# Mutating a helical minibinder against a YolD-like protein

The target is a YolD-like protein from Bacillaceae, possibly a single domain of it, and the binder is a 72-residue helical miniprotein. All structures and binding outcomes here come from computation, not experiment.

Target sequence: MQNRGMKKWRPFATMPEQYRGLQEVIKKQSEIPQPFLTEDQMEQINFTLIEALHTHKKVYLTYYNHGQCITETGVIQFVDSLRGLFVFIDEGCKQTNKMRLSELIDVRFM

Starting binder: SPAASLARVILRQAETAFRSIMRDRRRRGGEQARRDERDAEELYRRAQEAVRRPDPREAARMNFRLQRIVAQ

In silico complex, binder last:
């Protein structure tokens, strides 16, 4: 409020830990549960994933990670349906990402 | 043809799943195991038919359902 001729105003200097605690609460309140997929959705995602592997075409990949859905672009390099794993190479940094099929929400061709 | 090529890749996965199911359910025995064997036989037959059309989407659907039996 008032900085006119007063240098003793320091309300925010005394609350650094409460400020961090509030940010942590806000972050947790923004988390969503993992989206539910129907069997038809899972069948379609599975087909698109295999087609992407076979064609090497770029995809938008959406997956669940720590309370959030994240979408990235890249290519599918490997799919192991029996172990429930796949490998995704991110377009930006060319990083190889090993991921679980159970975390996969959507895959679409670019 | 790209559709035929994709369908054949999927059928190889379906065959692996099918053989795994038949081996495991034969070992278990019982009424549910016999039902699973019959279901797997029909799914695999439909996957083979899908490859001949070719219909890779249908082959993938049959393979997905085989994978669900493997997981049970």

The binder docks through helices 1 and 3. On helix 1, Leu6 and Ile10 cover a helical patch formed by target Phe47, Ile50, Glu51 and His54, while Ser5 hydrogen-bonds to that histidine. On helix 3, Arg57 and Ala60 flank target Phe47, and Phe64 rests on target Met42, Glu43 and Asn46. Binder Arg61, Arg65 and Arg68 form salt bridges with target glutamates, and Gln67 and Val70 reach a target loop at Ser81 and Leu82.

Each candidate carries several binder mutations and is compared with the parent, the best design so far.

## Leu6Ala/Val9Ala/Gln13Phe

This candidate is computed to be strongly unfavorable, and it has no reliable docked structure. Leu6 lies against target Phe47, Glu51 and His54 in the parent, whereas Val9 and Gln13 only graze the surface. Alanine probably leaves that patch exposed, though the new phenylalanine may also crowd it.

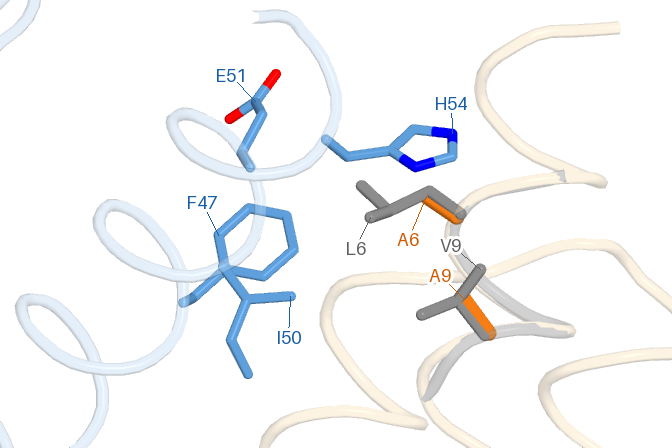
Leu6Ala and Val9Ala overlaid on the parent pose near target Phe47 and His54, with old side chains gray, new ones orange and target residues blue. Only one of the repeated predictions is pictured each time, with dashes for its possible hydrogen bonds; the description keeps to bonds found in a majority of the models.

## Gln13Leu/Arg57Val/Arg61Tyr

The modelled interaction gets much weaker, with no dependable placement. Valine cannot reproduce Arg57's hydrogen bond to target Gln44, and tyrosine lacks the charge that pairs Arg61 with target Glu43. Leucine's extra hydrophobicity near target Ile50 apparently fails to compensate.

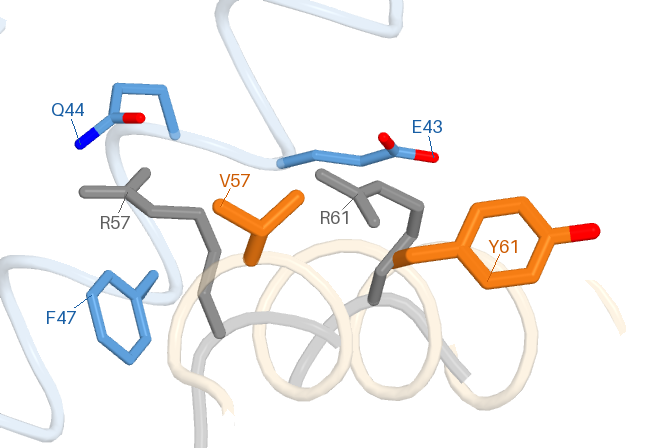
Arg57Val and Arg61Tyr overlaid on the parent pose, with target Glu43, Gln44 and Phe47.

## Thr16Val/Ala17Leu/Asn63Gln

This design is expected to be a much stronger binder and becomes the parent. Leu17 packs against target Ser81 and Leu82, where alanine made no lasting contact. Gln63, one methylene longer than asparagine, gains hydrogen bonds to target Asn46 and Ser81. Val16 merely brushes target Leu82, as threonine did.

Binder Val9 and Gln13 also settle onto target His54 and Ile50, respectively. Longer side chains seem to close gaps beside the loop, but their separate contributions are unknown.

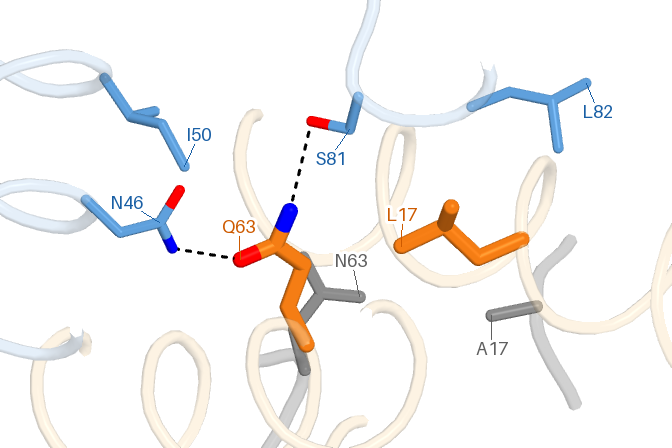
Asn63Gln and Ala17Leu beside target Asn46, Ile50, Ser81 and Leu82.

## Gln13Met/Ala60Ser/Arg61Phe

The change is computed to be highly unfavorable, and the binder docks differently. Met13 trades target Ile50 and Ser81 for Tyr19, Leu22 and Ile26. Ser60 leaves target Phe47 to hydrogen-bond with Cys69 and Thr71, while Phe61 meets target Tyr60 and Arg108. These contacts belong to another pose, so they say little about fit at the original site.

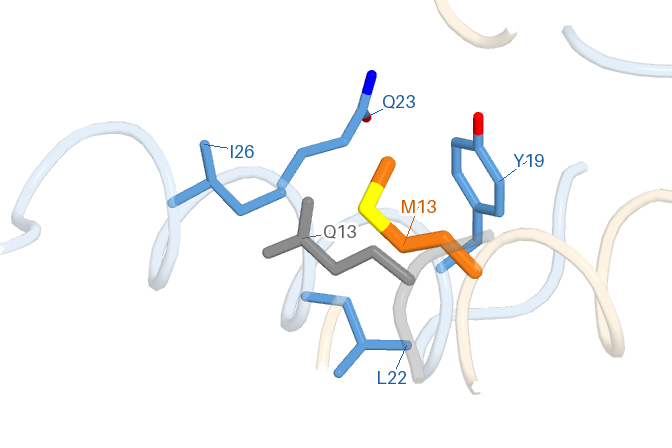
Gln13Met, with the parent overlaid on the new pose near target Tyr19, Leu22 and Ile26.

## Gln13Ile/Ala60Gly/Arg61Ser

A much weaker binder is expected, and its position is uncertain. Isoleucine cannot supply Gln13's hydrogen bond to target Ser81. Glycine removes the methyl group resting on target Phe47 and may loosen helix 3. Arg61 has little contact with target Glu43 in this parent, so serine's role is unclear.

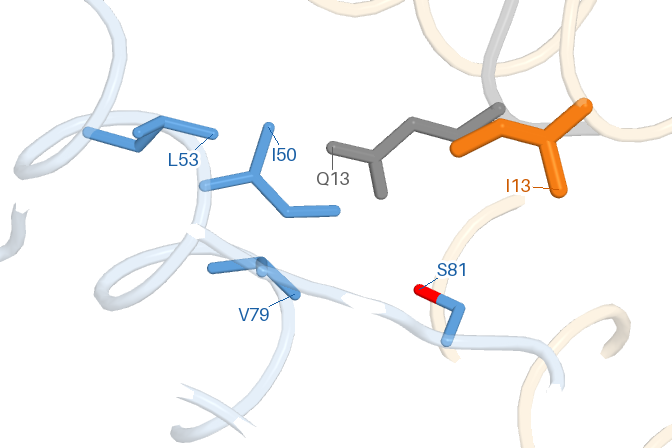
Gln13Ile overlaid on the parent pose, with target Ile50, Leu53 and Ser81.

## Val9Phe/Ile21Leu/Gln67Met

Here the modelled interaction weakens sharply, leaving no trustworthy pose. Phenylalanine may be too large for Val9's place against target His54, and methionine removes a polar amide beside target Ser81. Ile21 has no persistent target contact to lose.

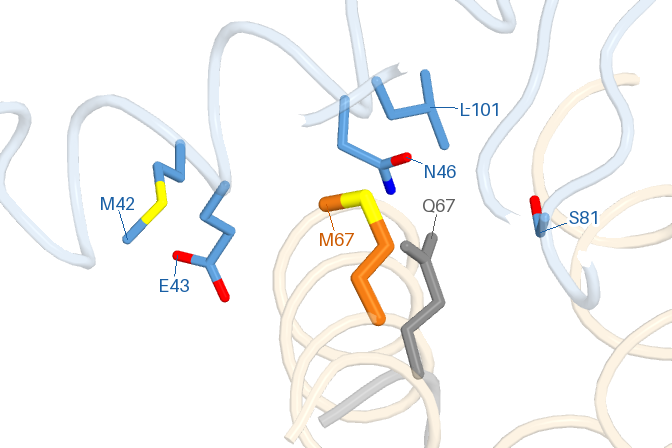
Gln67Met overlaid on the parent pose, near target Asn46, Ser81 and Leu101.

## Ile10Val/Pro56Arg/Arg57Thr

These mutations are computed to be very unfavorable, and docking is unresolved. All lie around target Phe47. Valine shortens a side chain that also covers target Ile50, threonine probably cannot reach target Gln44 as Arg57 does, and an arginine one position earlier apparently cannot stand in.

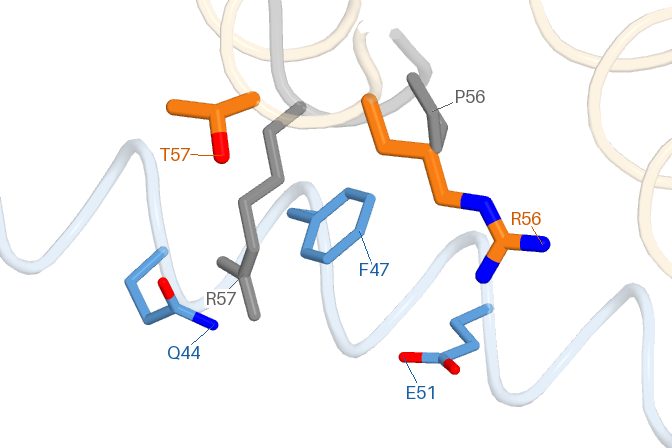
Arg57Thr and Pro56Arg overlaid on the parent pose, with target Gln44, Phe47 and Glu51.

## Gln13Tyr/Leu17Ala/Phe64Tyr

The candidate is expected to bind far more weakly and finds no convincing placement. Alanine gives up Leu17's reach to target Ser81 and Leu82. The starting design docks with alanine there, however, so the tyrosines may matter too: one adds bulk near target Ile50, the other a hydroxyl near target Met42.

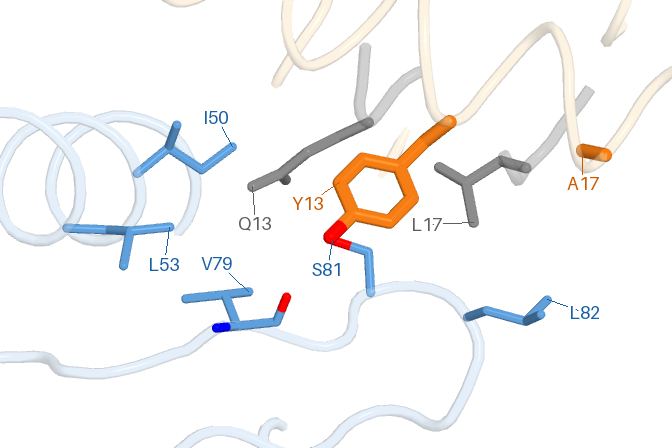
Gln13Tyr and Leu17Ala overlaid on the parent pose, with target Ile50, Ser81 and Leu82.

## Arg57Glu/Ala60Gln/Arg68Tyr

The modelled interaction gets far weaker, without a reliable pose. Glu57 reverses a charge facing an acidic stretch of the target, and Tyr68 cannot keep the salt bridge to target Glu39. Glutamine may also overfill Ala60's space against target Phe47.

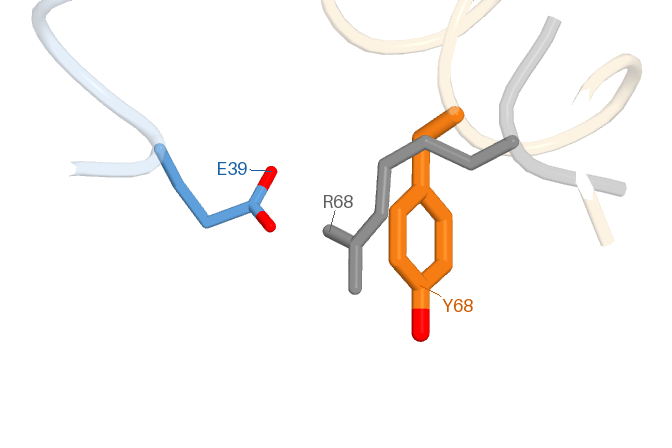
Arg68Tyr overlaid on the parent pose beside target Glu39.

## Ser5Ala/Ile10Arg/Pro56Leu

This set is computed to be strongly unfavorable, and the pose shifts. Arg10 still contacts target Ile50 and adds hydrogen bonds to target Asn46 and the backbone of Phe47, while Leu56 gains packing against that phenylalanine. Yet Ala5 loses the hydrogen bond to target His54, binder Leu6 leaves target Phe47 and Glu51, and binder Gln13 leaves Ile50. The new bonds seem a poor trade for helix 1's seating.

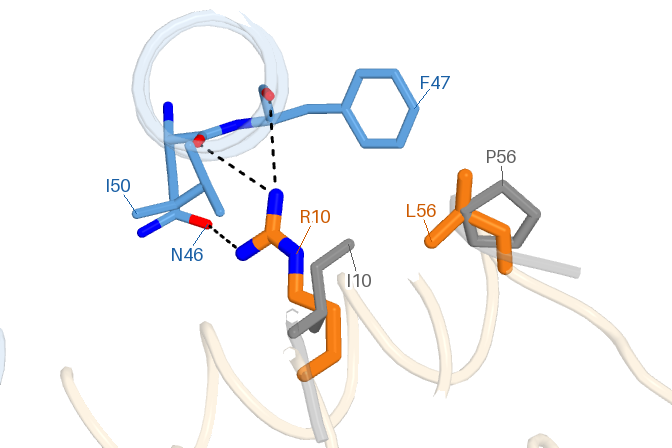
Ile10Arg and Pro56Leu with target Asn46, Phe47 and Ile50.

## Leu6Gln/Val16Arg/Ala60Arg

A far weaker binder is expected, with no settled docking. Glutamine puts a polar amide where Leu6 covers target Phe47 and Ile50. The arginines bring bulk and charge toward target Leu82 and Phe47, nonpolar surfaces that probably suit neither.

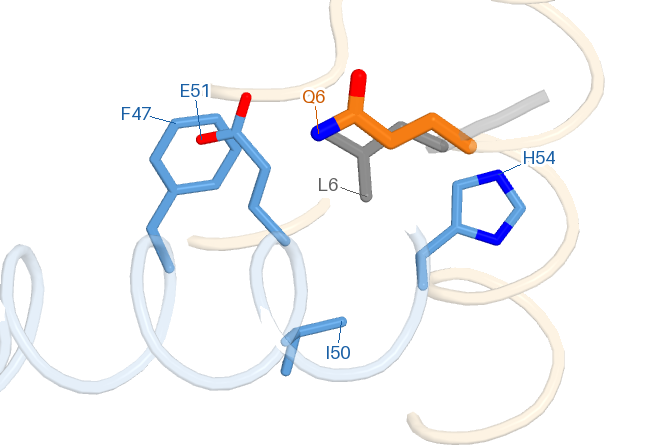
Leu6Gln overlaid on the parent pose, with target Phe47, Ile50, Glu51 and His54.

## Ser20Met/Arg68Asn/Val70Leu

The modelled interaction is much weaker, and the binder cannot be placed with confidence. Asparagine forfeits the salt bridge to target Glu39. Met20 and Leu70 both enlarge side chains next to target Leu82, which may crowd the loop.

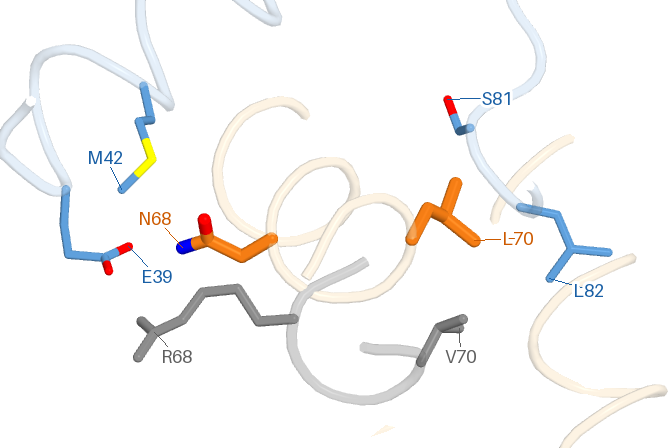
Val70Leu and Arg68Asn overlaid on the parent pose, with target Glu39, Ser81 and Leu82.

## Ser5Glu/Ser20Ala/Val51Ala

This combination is computed to be favorable and is carried forward as the parent. Ala20 packs against target Leu82, which serine only skimmed; a small nonpolar group plausibly suits that leucine better than a hydroxyl. Glu5 gives up the hydrogen bond to target His54, so that bond appears dispensable. Position 51, on helix 2, stays clear of the target, and contacts cannot reveal its effect.

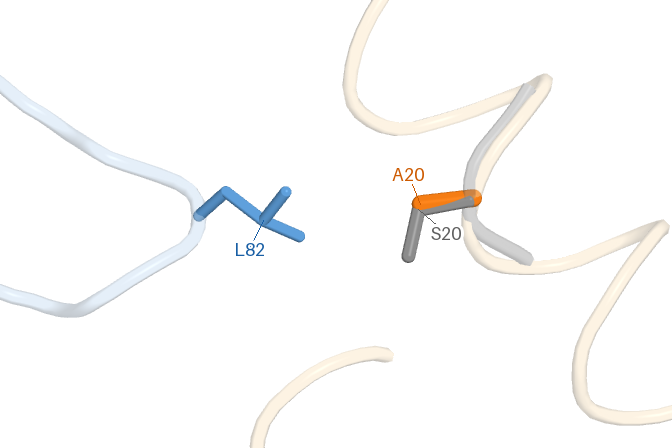
Ser20Ala beside target Leu82.

## Ile10Thr/Gln13Tyr/Val70Met

The modelled interaction gets weaker. Smaller, more polar Thr10 loses target Phe47 and only grazes Ile50, while Tyr13 exchanges target Ile50 for Leu53. Met70 and binder Ala20 both lose their packing against target Leu82. The tyrosine's new contact seems insufficient to offset thinner coverage of both hydrophobic patches.

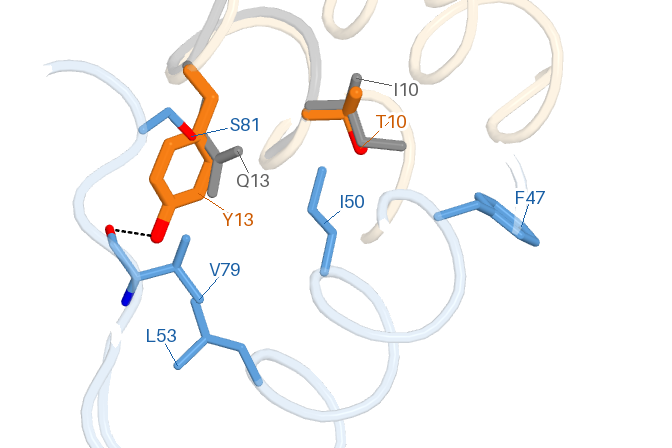
Gln13Tyr and Ile10Thr with target Phe47, Ile50 and Leu53.

## Val9Phe/Ala20Tyr/Arg34Ser

This candidate is expected to be a much weaker binder, and it shifts on the target. Neither aromatic keeps its predecessor's contact, with target His54 for position 9 or Leu82 for position 20. Binder Ile10 and Gln13 also leave target Ile50, and Leu17 leaves target Ser81. The rings may displace helix 1; position 34 remains outside the interface.

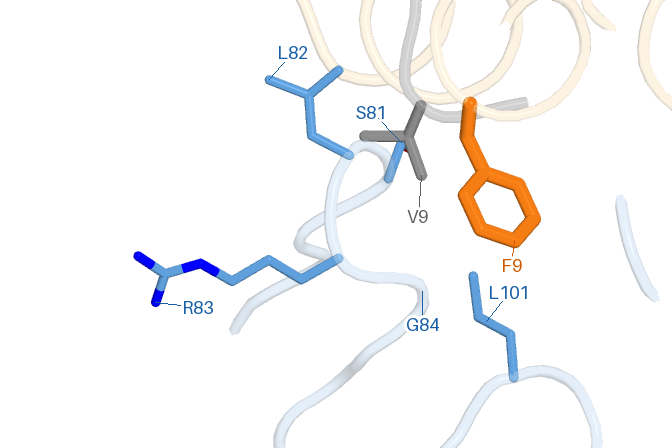
Val9Phe, with the parent overlaid on the new pose near target Ser81, Leu82 and Leu101.

## Leu17Trp/Gln67Asn/Val70Tyr

The result is computed to be very unfavorable, with a displaced pose. Trp17 retains target Ser81 and Leu82, but Tyr70 hardly reaches Leu82, and the shorter Asn67 loses both the hydrogen bond to target Asn46 and the packing against Ser81. Binder Ala20 and Gln63 lose their loop contacts too, suggesting that the loop accommodates this bulk poorly.

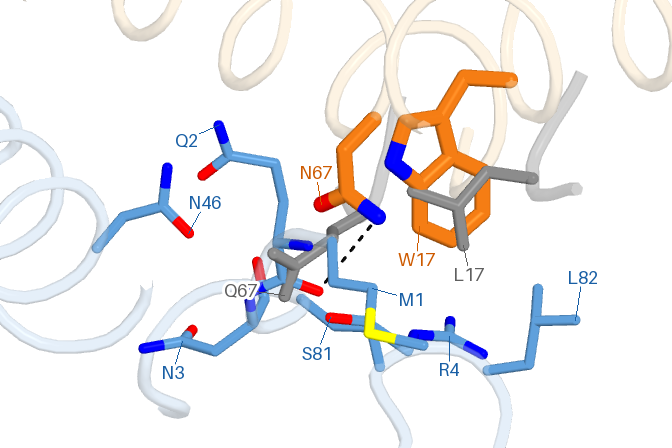
Gln67Asn and Leu17Trp near target Asn46, Ser81 and Leu82.

## Gln63Leu/Gln67Met/Val70Gln

The modelled interaction weakens greatly. Met67 still meets target Ser81 and Gln70 meets target Leu82, but Leu63 and Met67 lack the amides that hydrogen-bonded to target Asn46 and, from position 63, Ser81. Binder Gln13 picks up a bond to target Ser81, while helix 1 loses packing at positions 9, 13 and 17. The glutamine pair probably helps align the interface.

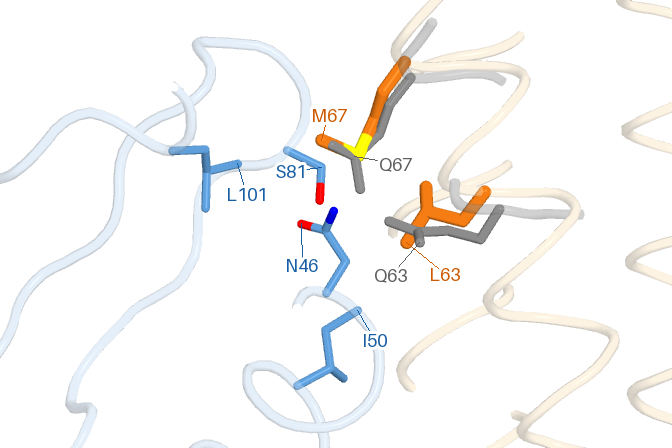
Gln67Met and Gln63Leu with target Asn46, Ile50 and Ser81.

## Arg57Leu/Arg61Tyr/Arg65His

Far weaker binding is expected, and no dependable pose emerges. Leucine cannot hydrogen-bond to target Gln44, while tyrosine and mostly neutral histidine are poor replacements for the arginines paired with target Glu43. Lost charge complementarity is a likely explanation.

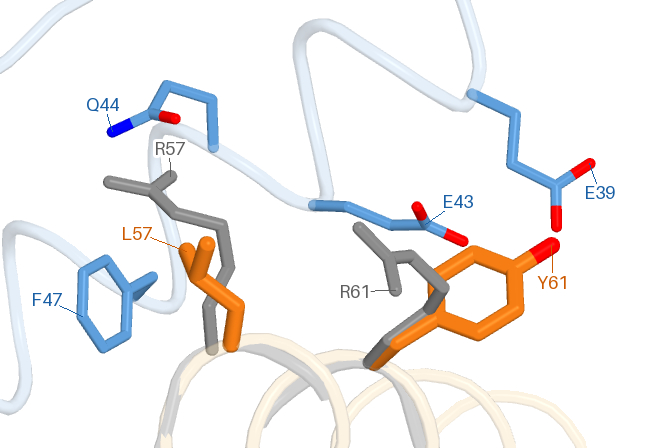
Arg57Leu and Arg61Tyr overlaid on the parent pose, with target Glu43, Gln44 and Phe47.

## The resulting design

The best design overall combines Thr16Val/Ala17Leu/Asn63Gln with Ser5Glu/Ser20Ala/Val51Ala. It has a confidently modelled interface and is expected to be a much stronger binder than the start.

Final binder: SPAAELARVILRQAEVLFRAIMRDRRRRGGEQARRDERDAEELYRRAQEAARRPDPREAARMQFRLQRIVAQ

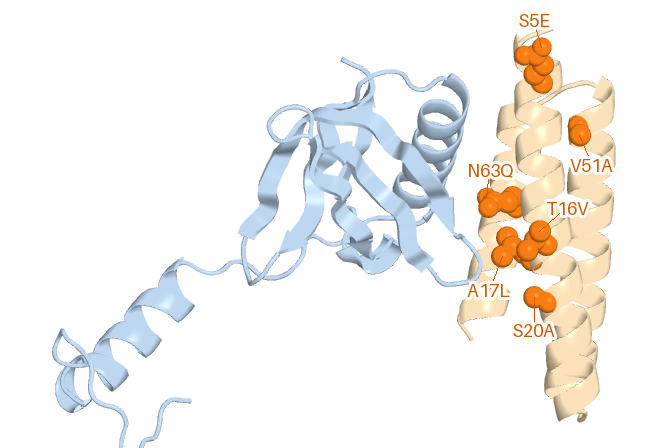
The final complex, with the target pale blue, the binder pale orange and side chains that differ from the start as orange spheres.

## What this target wants

The predictions favor compact nonpolar coverage of the target's Phe47, Ile50 and His54 patch by binder Leu6, Val9, Ile10 and Ala60, with Gln13 alongside. At target Leu82, they favor Leu17, small Ala20 and Val70.

Between these patches, they favor glutamines at binder positions 63 and 67, long enough to hydrogen-bond with target Asn46 and, for Gln63, Ser81. Binder Phe64 covers the neighboring surface at target Met42. Arginines suit the polar edge: Arg57 at target Gln44 and Phe47, and Arg61 and Arg65 at target Glu43.

The predictions disfavor removing those arginines, shrinking or adding polarity at binder positions 6 and 10, and placing bulky groups at 9, 13, 20, 60 or 70. Because mutations always come in groups here, these preferences are inferred from patterns and none is established for a single residue.